The target is an HPt (histidine phosphotransfer) domain-containing protein from unclassified Lachnospiraceae, and the sequence used may represent only one domain of it. The binder is a 122-residue nanobody.

Target sequence: MDADQKKMLEEKGFDVDGTMKRFLNNETLYLKCLRKFLDDSSFDKLKAAYQSGNCKEAFEGAHTMKGFVSNLGINEIYHLLIPMVEKLRVQDLNLDAEMNQLETLYRETYKVIEEL

Starting nanobody: QVQLQESGGGSVQAGGSLKLSCAASGRTLSLRRMGWFRQAPGQDREFVATIRLFDKTYYADSVKGRFTISRDNAKNTGYLQMNSLKPEDTAVYYCAASLIASRGDGDGFDYWGQGTQVTVSS

This is the structural model for those sequences.
């Protein structure tokens, strides 16, 4: 990972240094795992389930996405998902603003990772 | 698990336009990539255009500026608007799709339609 790539990720709120420590400073493995974000379906599952009012499936999608983005150091998404997961856990579906914010962050993050 | 159905093919005079559609069924999640390929008689199948998630597009040089790929994720449908058609564009056009974005385009399409004929007369 070159300095420009690191700067791009940090500008989007990624915890690059802390995450690299967890990956034992294996940059190649970290970049490879970041590219798996492009194929992850947890956001798609969350969005579809939320739109249909299926709280259980929305919770499962949000919880999976939270774990995945935490491991990758995608902290803006992670921090948004924390309260969303807790609302879904108690069957609170009043999340329209949070879902809109999450979709925006997801699109922006997707574009950054796709360019690596 | 994904079925693709092309429509919108037919015959047109040179300089005319056609719009192809590709309806995807059997899946409710967003496809990561959709694409169009074509094959003229006696030739290898060739890349025409691809559209990735969030509308990132790529075109073959031979169609750039004349063709426009797009998609409607709510309908699970891709489109190819073909303008300024030439006799050289005569081919069977195939829709393709993938659930995976992380592979290169050359490795990368898991699902294919049966094809639709486009014929451009002089």
């Amino acid at each position: 990972m070159d300095a420009d790539q690191k700067k791009m990720l940090e500008e989007k709120g990624f915890d690059v240094d802390g995450t690299m420590k967890r990956f034992l400073n294996n940059e190649t493995l970290y970049l490879k795992c970041l590219r798996k974000f492009l194929d992850d379906s947890s956001f798609d599952k969350l969005k579809a389930a939320y739109q249909s009012g299926n709280c259980k499936e929305a919770f499962e999608g949000a919880h999976t996405m939270k774990g995945f983005v935490s491991n990758l150091g995608i902290n803006e998404i992670y921090h948004l998902l924390i309260p969303m997961v807790e609302k879904l856990r108690v069957q609170d579906l009043n999340l329209d603003a949070e879902m809109n914010q999450l979709e925006t962050l997801y699109r922006e993050t997707y574009k950054v990772i796709e360019e690596l | 698990q994904v079925q693709l159905q092309e429509s919108g093919g037919g015959s047109v005079q040179a300089g005319g336009s056609l719009k192809l559609s590709c309806a995807a069924s059997g899946r409710t999640l967003s496809l990561r990539r959709m694409g169009w390929f074509r094959q003229a008689p006696g030739q290898d199948r060739e890349f025409v255009a691809t559209i990735r998630l969030f509308d990132k597009t790529y075109y073959a040089d031979s169609v750039k500026g004349r063709f426009t790929i797009s998609r409607d994720n709510a309908k699970n449908t891709g489109y190819l608007q073909m303008n300024s058609l030439k006799p050289e564009d005569t081919a069977v056009y195939y829709c393709a799709a993938s659930l995976i974005a992380s592979r290169g385009d050359g490795d990368g399409f898991d699902y294919w339609g049966q094809g639709t004929q486009v014929t451009v007369s002089s």

The site is mostly helical and comprises target residues between Arg35 and Ala48 and between Tyr106 and Glu115. It combines acidic and basic side chains with leucine and tyrosine. Numbering is sequential along each chain, not by an antibody scheme. All structures and binding effects below are computed rather than measured. Each design adds one mutation to the parent sequence, the best nanobody up to that point, and is compared with it.

## Design 1: L29Q

L29Q, in CDR1, gives a predicted loss. Leu29 lies against target Asp44, whereas the glutamine variant cannot be placed on the target with confidence. A nonpolar side chain may suit this contact better than a flexible amide, despite the acidic partner.

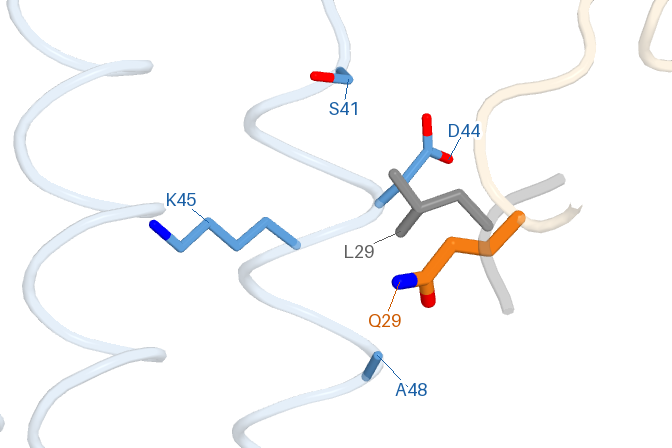
L29Q beside target Ser41, Asp44, Lys45 and Ala48, with the old side chain in gray, the new one in orange and target residues in blue. In every panel, a dashed line is a polar contact in that particular model; a bond that most other predictions lack is treated as absent in the text.

## Design 2: L99Y

With L99Y in CDR3, predicted affinity falls sharply. Leu99 has no consistent contact with the target, and the tyrosine variant has no reliable binding mode. The contacts offer no explanation, although an indirect effect on loop shape is possible.

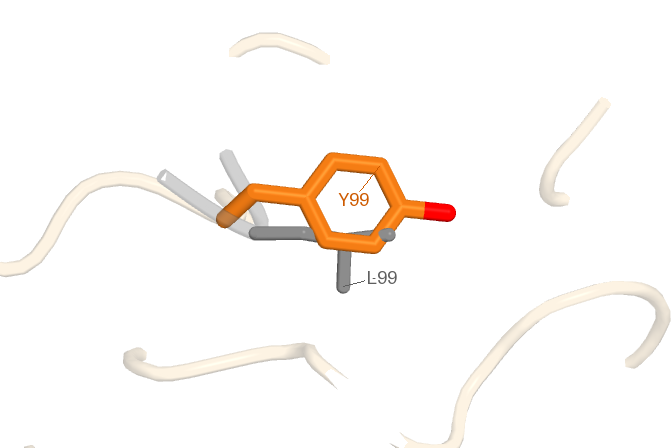
L99Y, with no target residue near enough to be drawn.

## Design 3: R52S

The CDR2 mutation R52S yields a large predicted gain. The salt bridge from Arg52 to target Glu114 gives way to a serine hydrogen bond with the same residue. Elsewhere, nanobody Arg32 gains a hydrogen bond to target Tyr106 and packing against Tyr110, while nanobody Phe54 now reaches target Lys111. Removing the long arginine probably lets the loops settle more closely onto this helix, outweighing the lost charge pair. R52S enters the parent sequence.

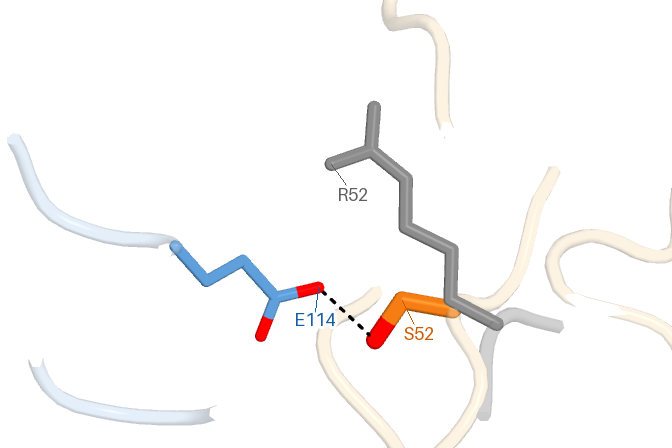
R52S and target Glu114.

## Design 4: S30A

S30A, in CDR1, ranks lower than the parent sequence. Serine and alanine both only graze target Asp44, so the contacts do not account for the cost of removing the hydroxyl.

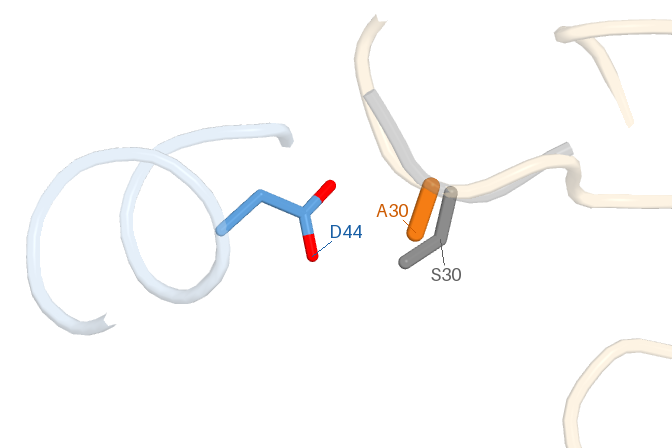
S30A next to target Asp44.

## Design 5: I100L

The predicted effect of I100L in CDR3 is strongly negative. Ile100 rests against target Asp39, which leucine only brushes, and nanobody Lys56 loses its packing on target Glu114. Because the two side chains are isomers, shape is the likely cause: isoleucine branches at the β-carbon, where it can restrain the backbone.

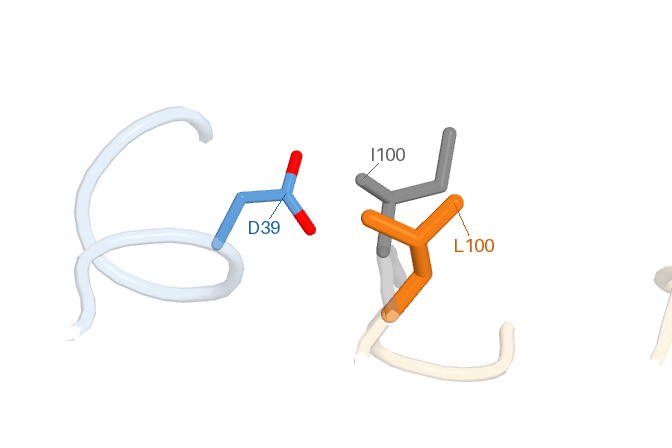
I100L with target Asp39.

## Design 6: K56R

K56R, in CDR2, leaves predicted affinity essentially unchanged, and lysine is retained. Lys56 lies along target Glu114 and Glu115 and forms a salt bridge with the latter. Arginine keeps that bridge and the packing on Glu114, trading packing on Glu115 for a hydrogen bond to the Glu114 backbone. Either cation appears to suit this acidic patch.

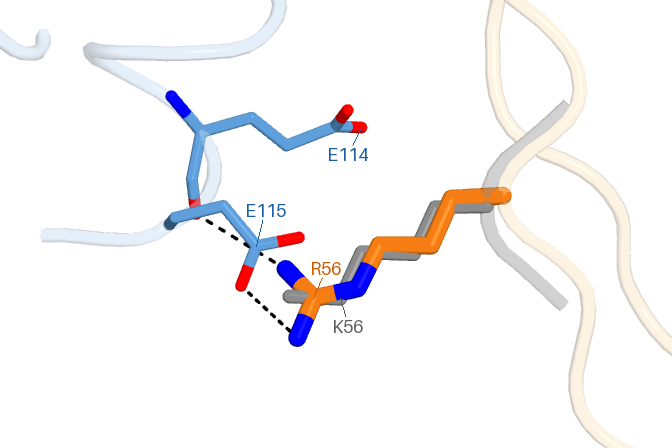
K56R alongside target Glu114 and Glu115.

## Design 7: A101R

A large predicted loss follows A101R in CDR3. Ala101 sits against target Leu38 and hydrogen-bonds through its backbone to Asp39. With arginine, no dependable complex emerges. The nearby aspartates might seem to invite a cation, but there is probably too little room for one.

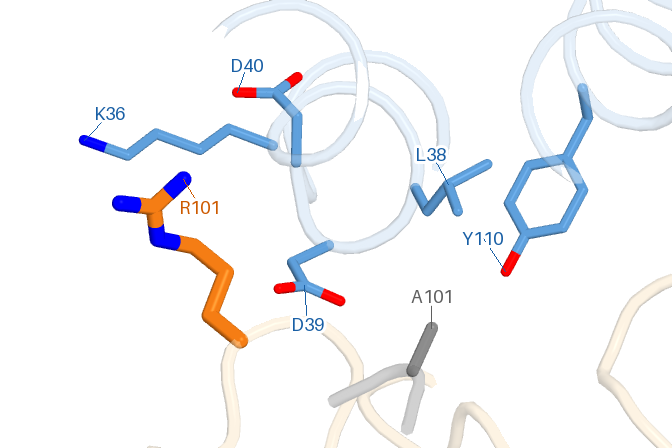
A101R laid onto the parent pose, near target Lys36, Leu38, Asp39, Asp40 and Tyr110.

## Design 8: F54E

F54E, in CDR2, ranks far lower. The Phe54 ring nestles among target Tyr106, Arg107, Tyr110 and Lys111, while the glutamate variant's placement is uncertain. The tyrosine rings and the aliphatic stems of the basic residues offer a nonpolar surface, which a carboxylate presumably covers poorly despite its complementary charge.

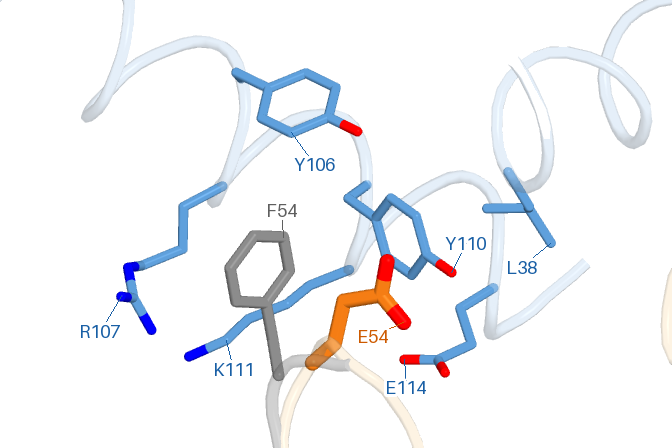
F54E superimposed on the parent pose, with target Leu38, Tyr106, Arg107, Tyr110, Lys111 and Glu114.

## Design 9: L53W

Predicted affinity drops steeply with L53W in CDR2. Tryptophan contacts target Tyr110 as leucine does, but CDR1 is disturbed. Nanobody Arg32 loses its contacts with target Tyr106 and Tyr110, and Leu29 leaves target Asp44, although Ser30 gains a hydrogen bond to that aspartate. The bulky indole seems to displace neighbouring interactions.

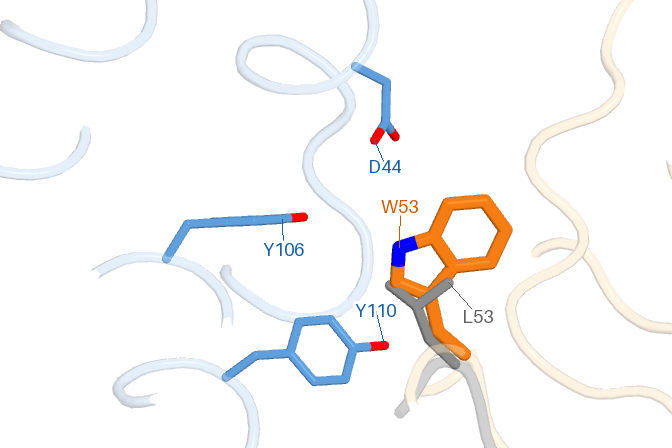
L53W with target Asp44, Tyr106 and Tyr110.

## Design 10: K56L

K56L produces a large predicted loss. Leucine cannot reproduce the salt bridge from this CDR2 position to target Glu115, and the variant has no well-defined pose. Given the tolerance for arginine, the result suggests that a long, positively charged side chain is what matters here.

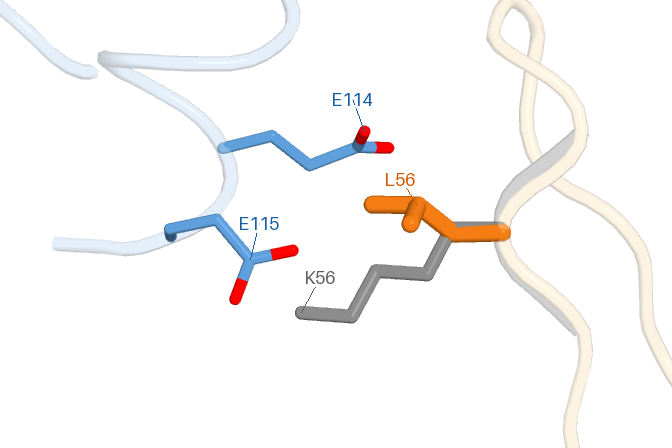
K56L placed on the parent pose beside target Glu114 and Glu115.

## Design 11: R32I

For R32I in CDR1, the predicted effect is strongly negative. Arg32 links both parts of the target site: it hydrogen-bonds to the backbone of Leu38 and Asp40, forms a salt bridge with Asp44, hydrogen-bonds to Tyr106 and lies against Tyr110. The isoleucine variant cannot be docked convincingly, probably because its short, nonpolar side chain supplies none of the polar links.

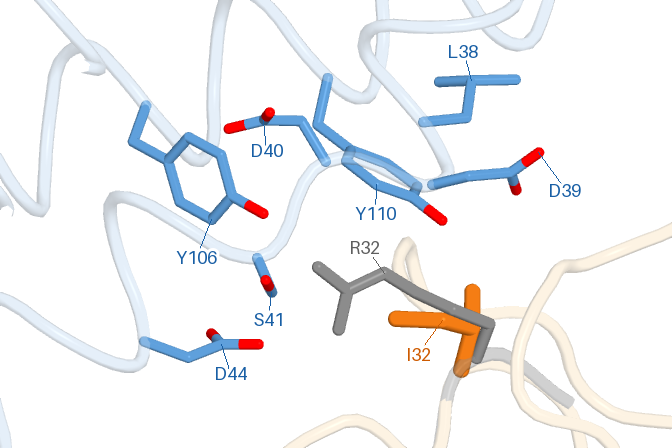
R32I overlaid on the parent pose, among target Leu38, Asp39, Asp40, Ser41, Asp44, Tyr106 and Tyr110.

## Design 12: L99Y

L99Y, now made in a parent sequence carrying Ser52, gives a predicted gain. Where leucine has no lasting contact, tyrosine makes only a marginal one with target Asp39. However, new backbone hydrogen bonds join nanobody Ser30 to target Asp44, and nanobody Ala101 and Ser102 to target Arg35, suggesting an indirect effect on loop placement. This design differs from design 2 only by R52S, so the predicted effect of Tyr99 depends on position 52. L99Y is carried forward.

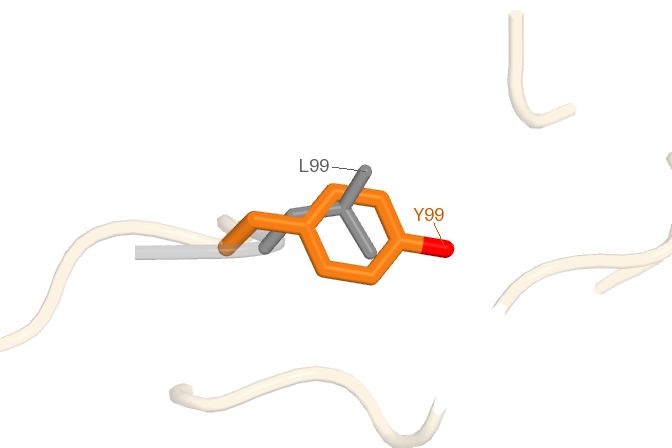
L99Y in the Ser52 background, with no target residue close enough to show.

## Design 13: I100T

I100T ranks level with the parent sequence, which keeps isoleucine. Packing on target Asp39 dwindles to a light touch, and the backbone hydrogen bonds gained in design 12 disappear, so they may not fully explain that gain. Leucine also loosens the Asp39 contact yet fares much worse, albeit in an earlier parent sequence. The β-branch shared by threonine and isoleucine may therefore matter more than the contact itself.

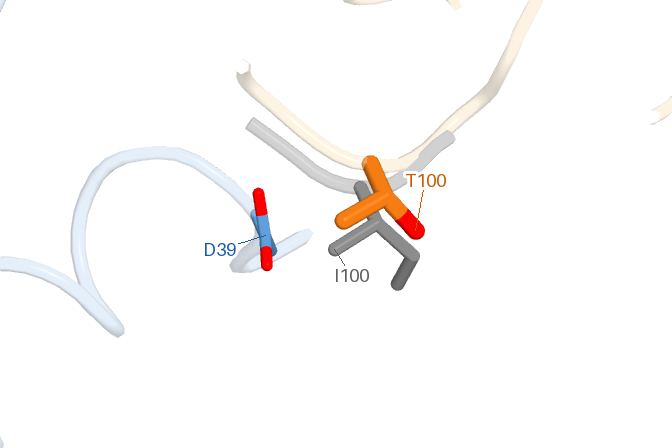
I100T near target Asp39.

## Design 14: S30V

S30V is predicted to be neutral and is not adopted. Valine preserves the backbone hydrogen bond to target Asp44 and also packs against that residue, while nanobody Leu29 loses its own contact there. One contact may simply replace another. The hydroxyl is dispensable in this background, so its removal is not a general explanation for the S30A result.

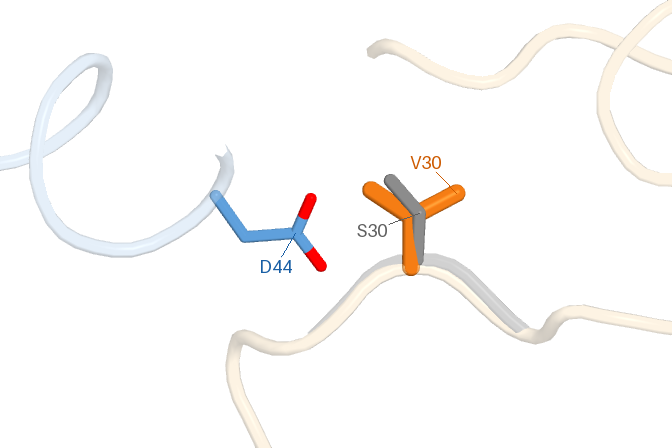
S30V beside target Asp44.

## Design 15: L29P

Predicted affinity rises with L29P. Proline maintains leucine's packing on target Asp44 and extends it to Ser41, and nanobody Thr28 also comes to rest on Asp44. Unlike glutamine, proline is nonpolar and rigid, and it may hold CDR1 in a shape that fits this helix. L29P joins the parent sequence.

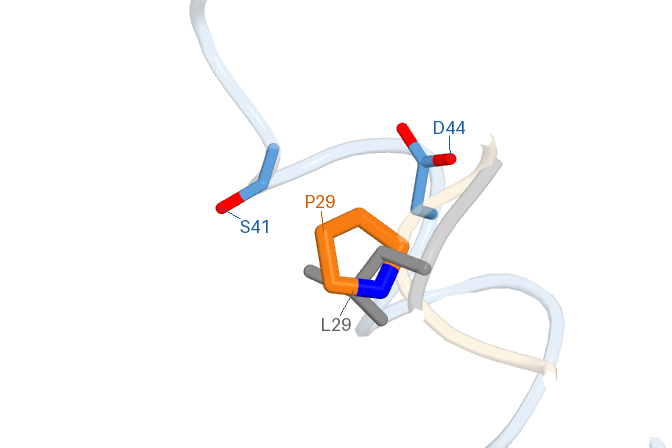
L29P with target Ser41 and Asp44.

## Design 16: R32K

R32K ranks lower. Lysine retains the salt bridge to target Asp44 and the hydrogen bond to the Asp40 backbone, and it packs against Leu38 and Asp39. Nanobody Ser30 also gains a hydrogen bond to Asp44. However, arginine's hydrogen bonds to target Tyr106 and the Leu38 backbone are lost. Charge appears to do part of the work, with the broad guanidinium group needed to reach all the partners.

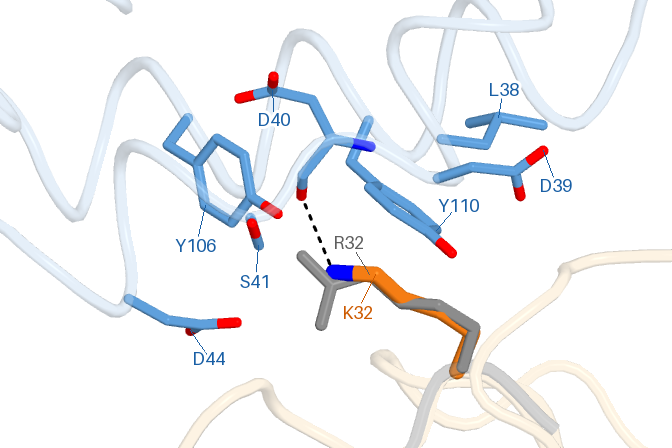
R32K among target Leu38, Asp39, Asp40, Ser41, Asp44, Tyr106 and Tyr110.

## Design 17: A101G

A101G brings a large predicted loss. In the parent sequence, Ala101 contacts target Leu38 and makes backbone hydrogen bonds to Arg35 and Asp39, whereas the glycine variant finds no trustworthy pose. Deleting the methyl group removes side-chain packing and probably loosens CDR3. Since arginine also ranks far lower, the position seems to need a small side chain.

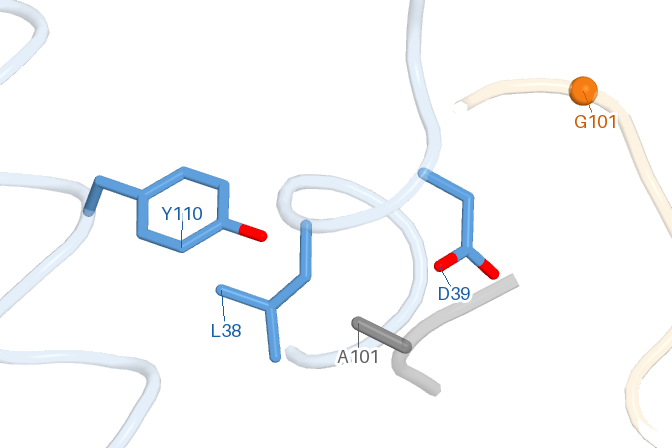
A101G laid onto the parent pose, with target Leu38, Asp39 and Tyr110.

## Final design and preferences of the site

The best design is design 15, which combines R52S, L99Y and L29P. It ranks far higher than the starting nanobody, and its interface is predicted with confidence.

Final nanobody: QVQLQESGGGSVQAGGSLKLSCAASGRTPSLRRMGWFRQAPGQDREFVATISLFDKTYYADSVKGRFTISRDNAKNTGYLQMNSLKPEDTAVYYCAASYIASRGDGDGFDYWGQGTQVTVSS

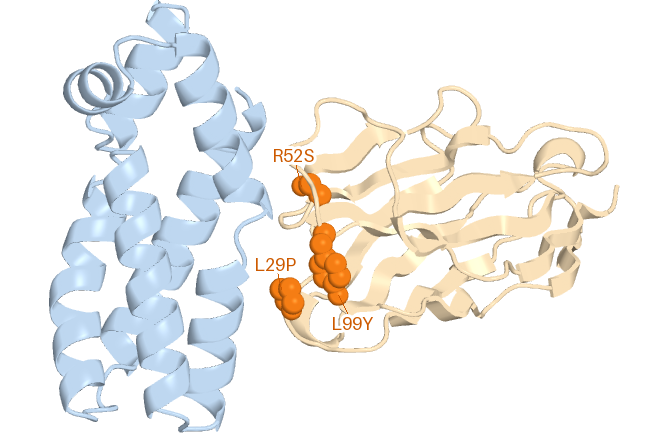
The final complex, with the target in pale blue, the nanobody in pale orange and side chains that differ from the start as orange spheres.

In CDR1, the predictions favor Arg32 to connect target Asp44, the Leu38 and Asp40 backbone, and Tyr106; even lysine falls short. They prefer proline at 29, against target Ser41 and Asp44, and accept serine or valine at 30.

In CDR2, they favor a small hydrogen-bonding serine at 52 facing target Glu114, leucine at 53 on Tyr110, phenylalanine at 54 on the surface from Tyr106 to Lys111, and lysine or arginine at 56 to pair with Glu115.

In CDR3, they favor a β-branched residue at 100 and alanine at 101, which together with Ser102 meet target Arg35, Leu38 and Asp39. Tyr99 is predicted to help with Ser52 but to harm with Arg52.

The predictions argue against extra bulk at 53 or 101, glycine at 101, leucine at 100, glutamine at 29, alanine at 30 and loss of charge at 32 or 56. They also discourage choosing residues by opposite charge alone: Arg52, Glu54 and Arg101 each rank far below an uncharged alternative.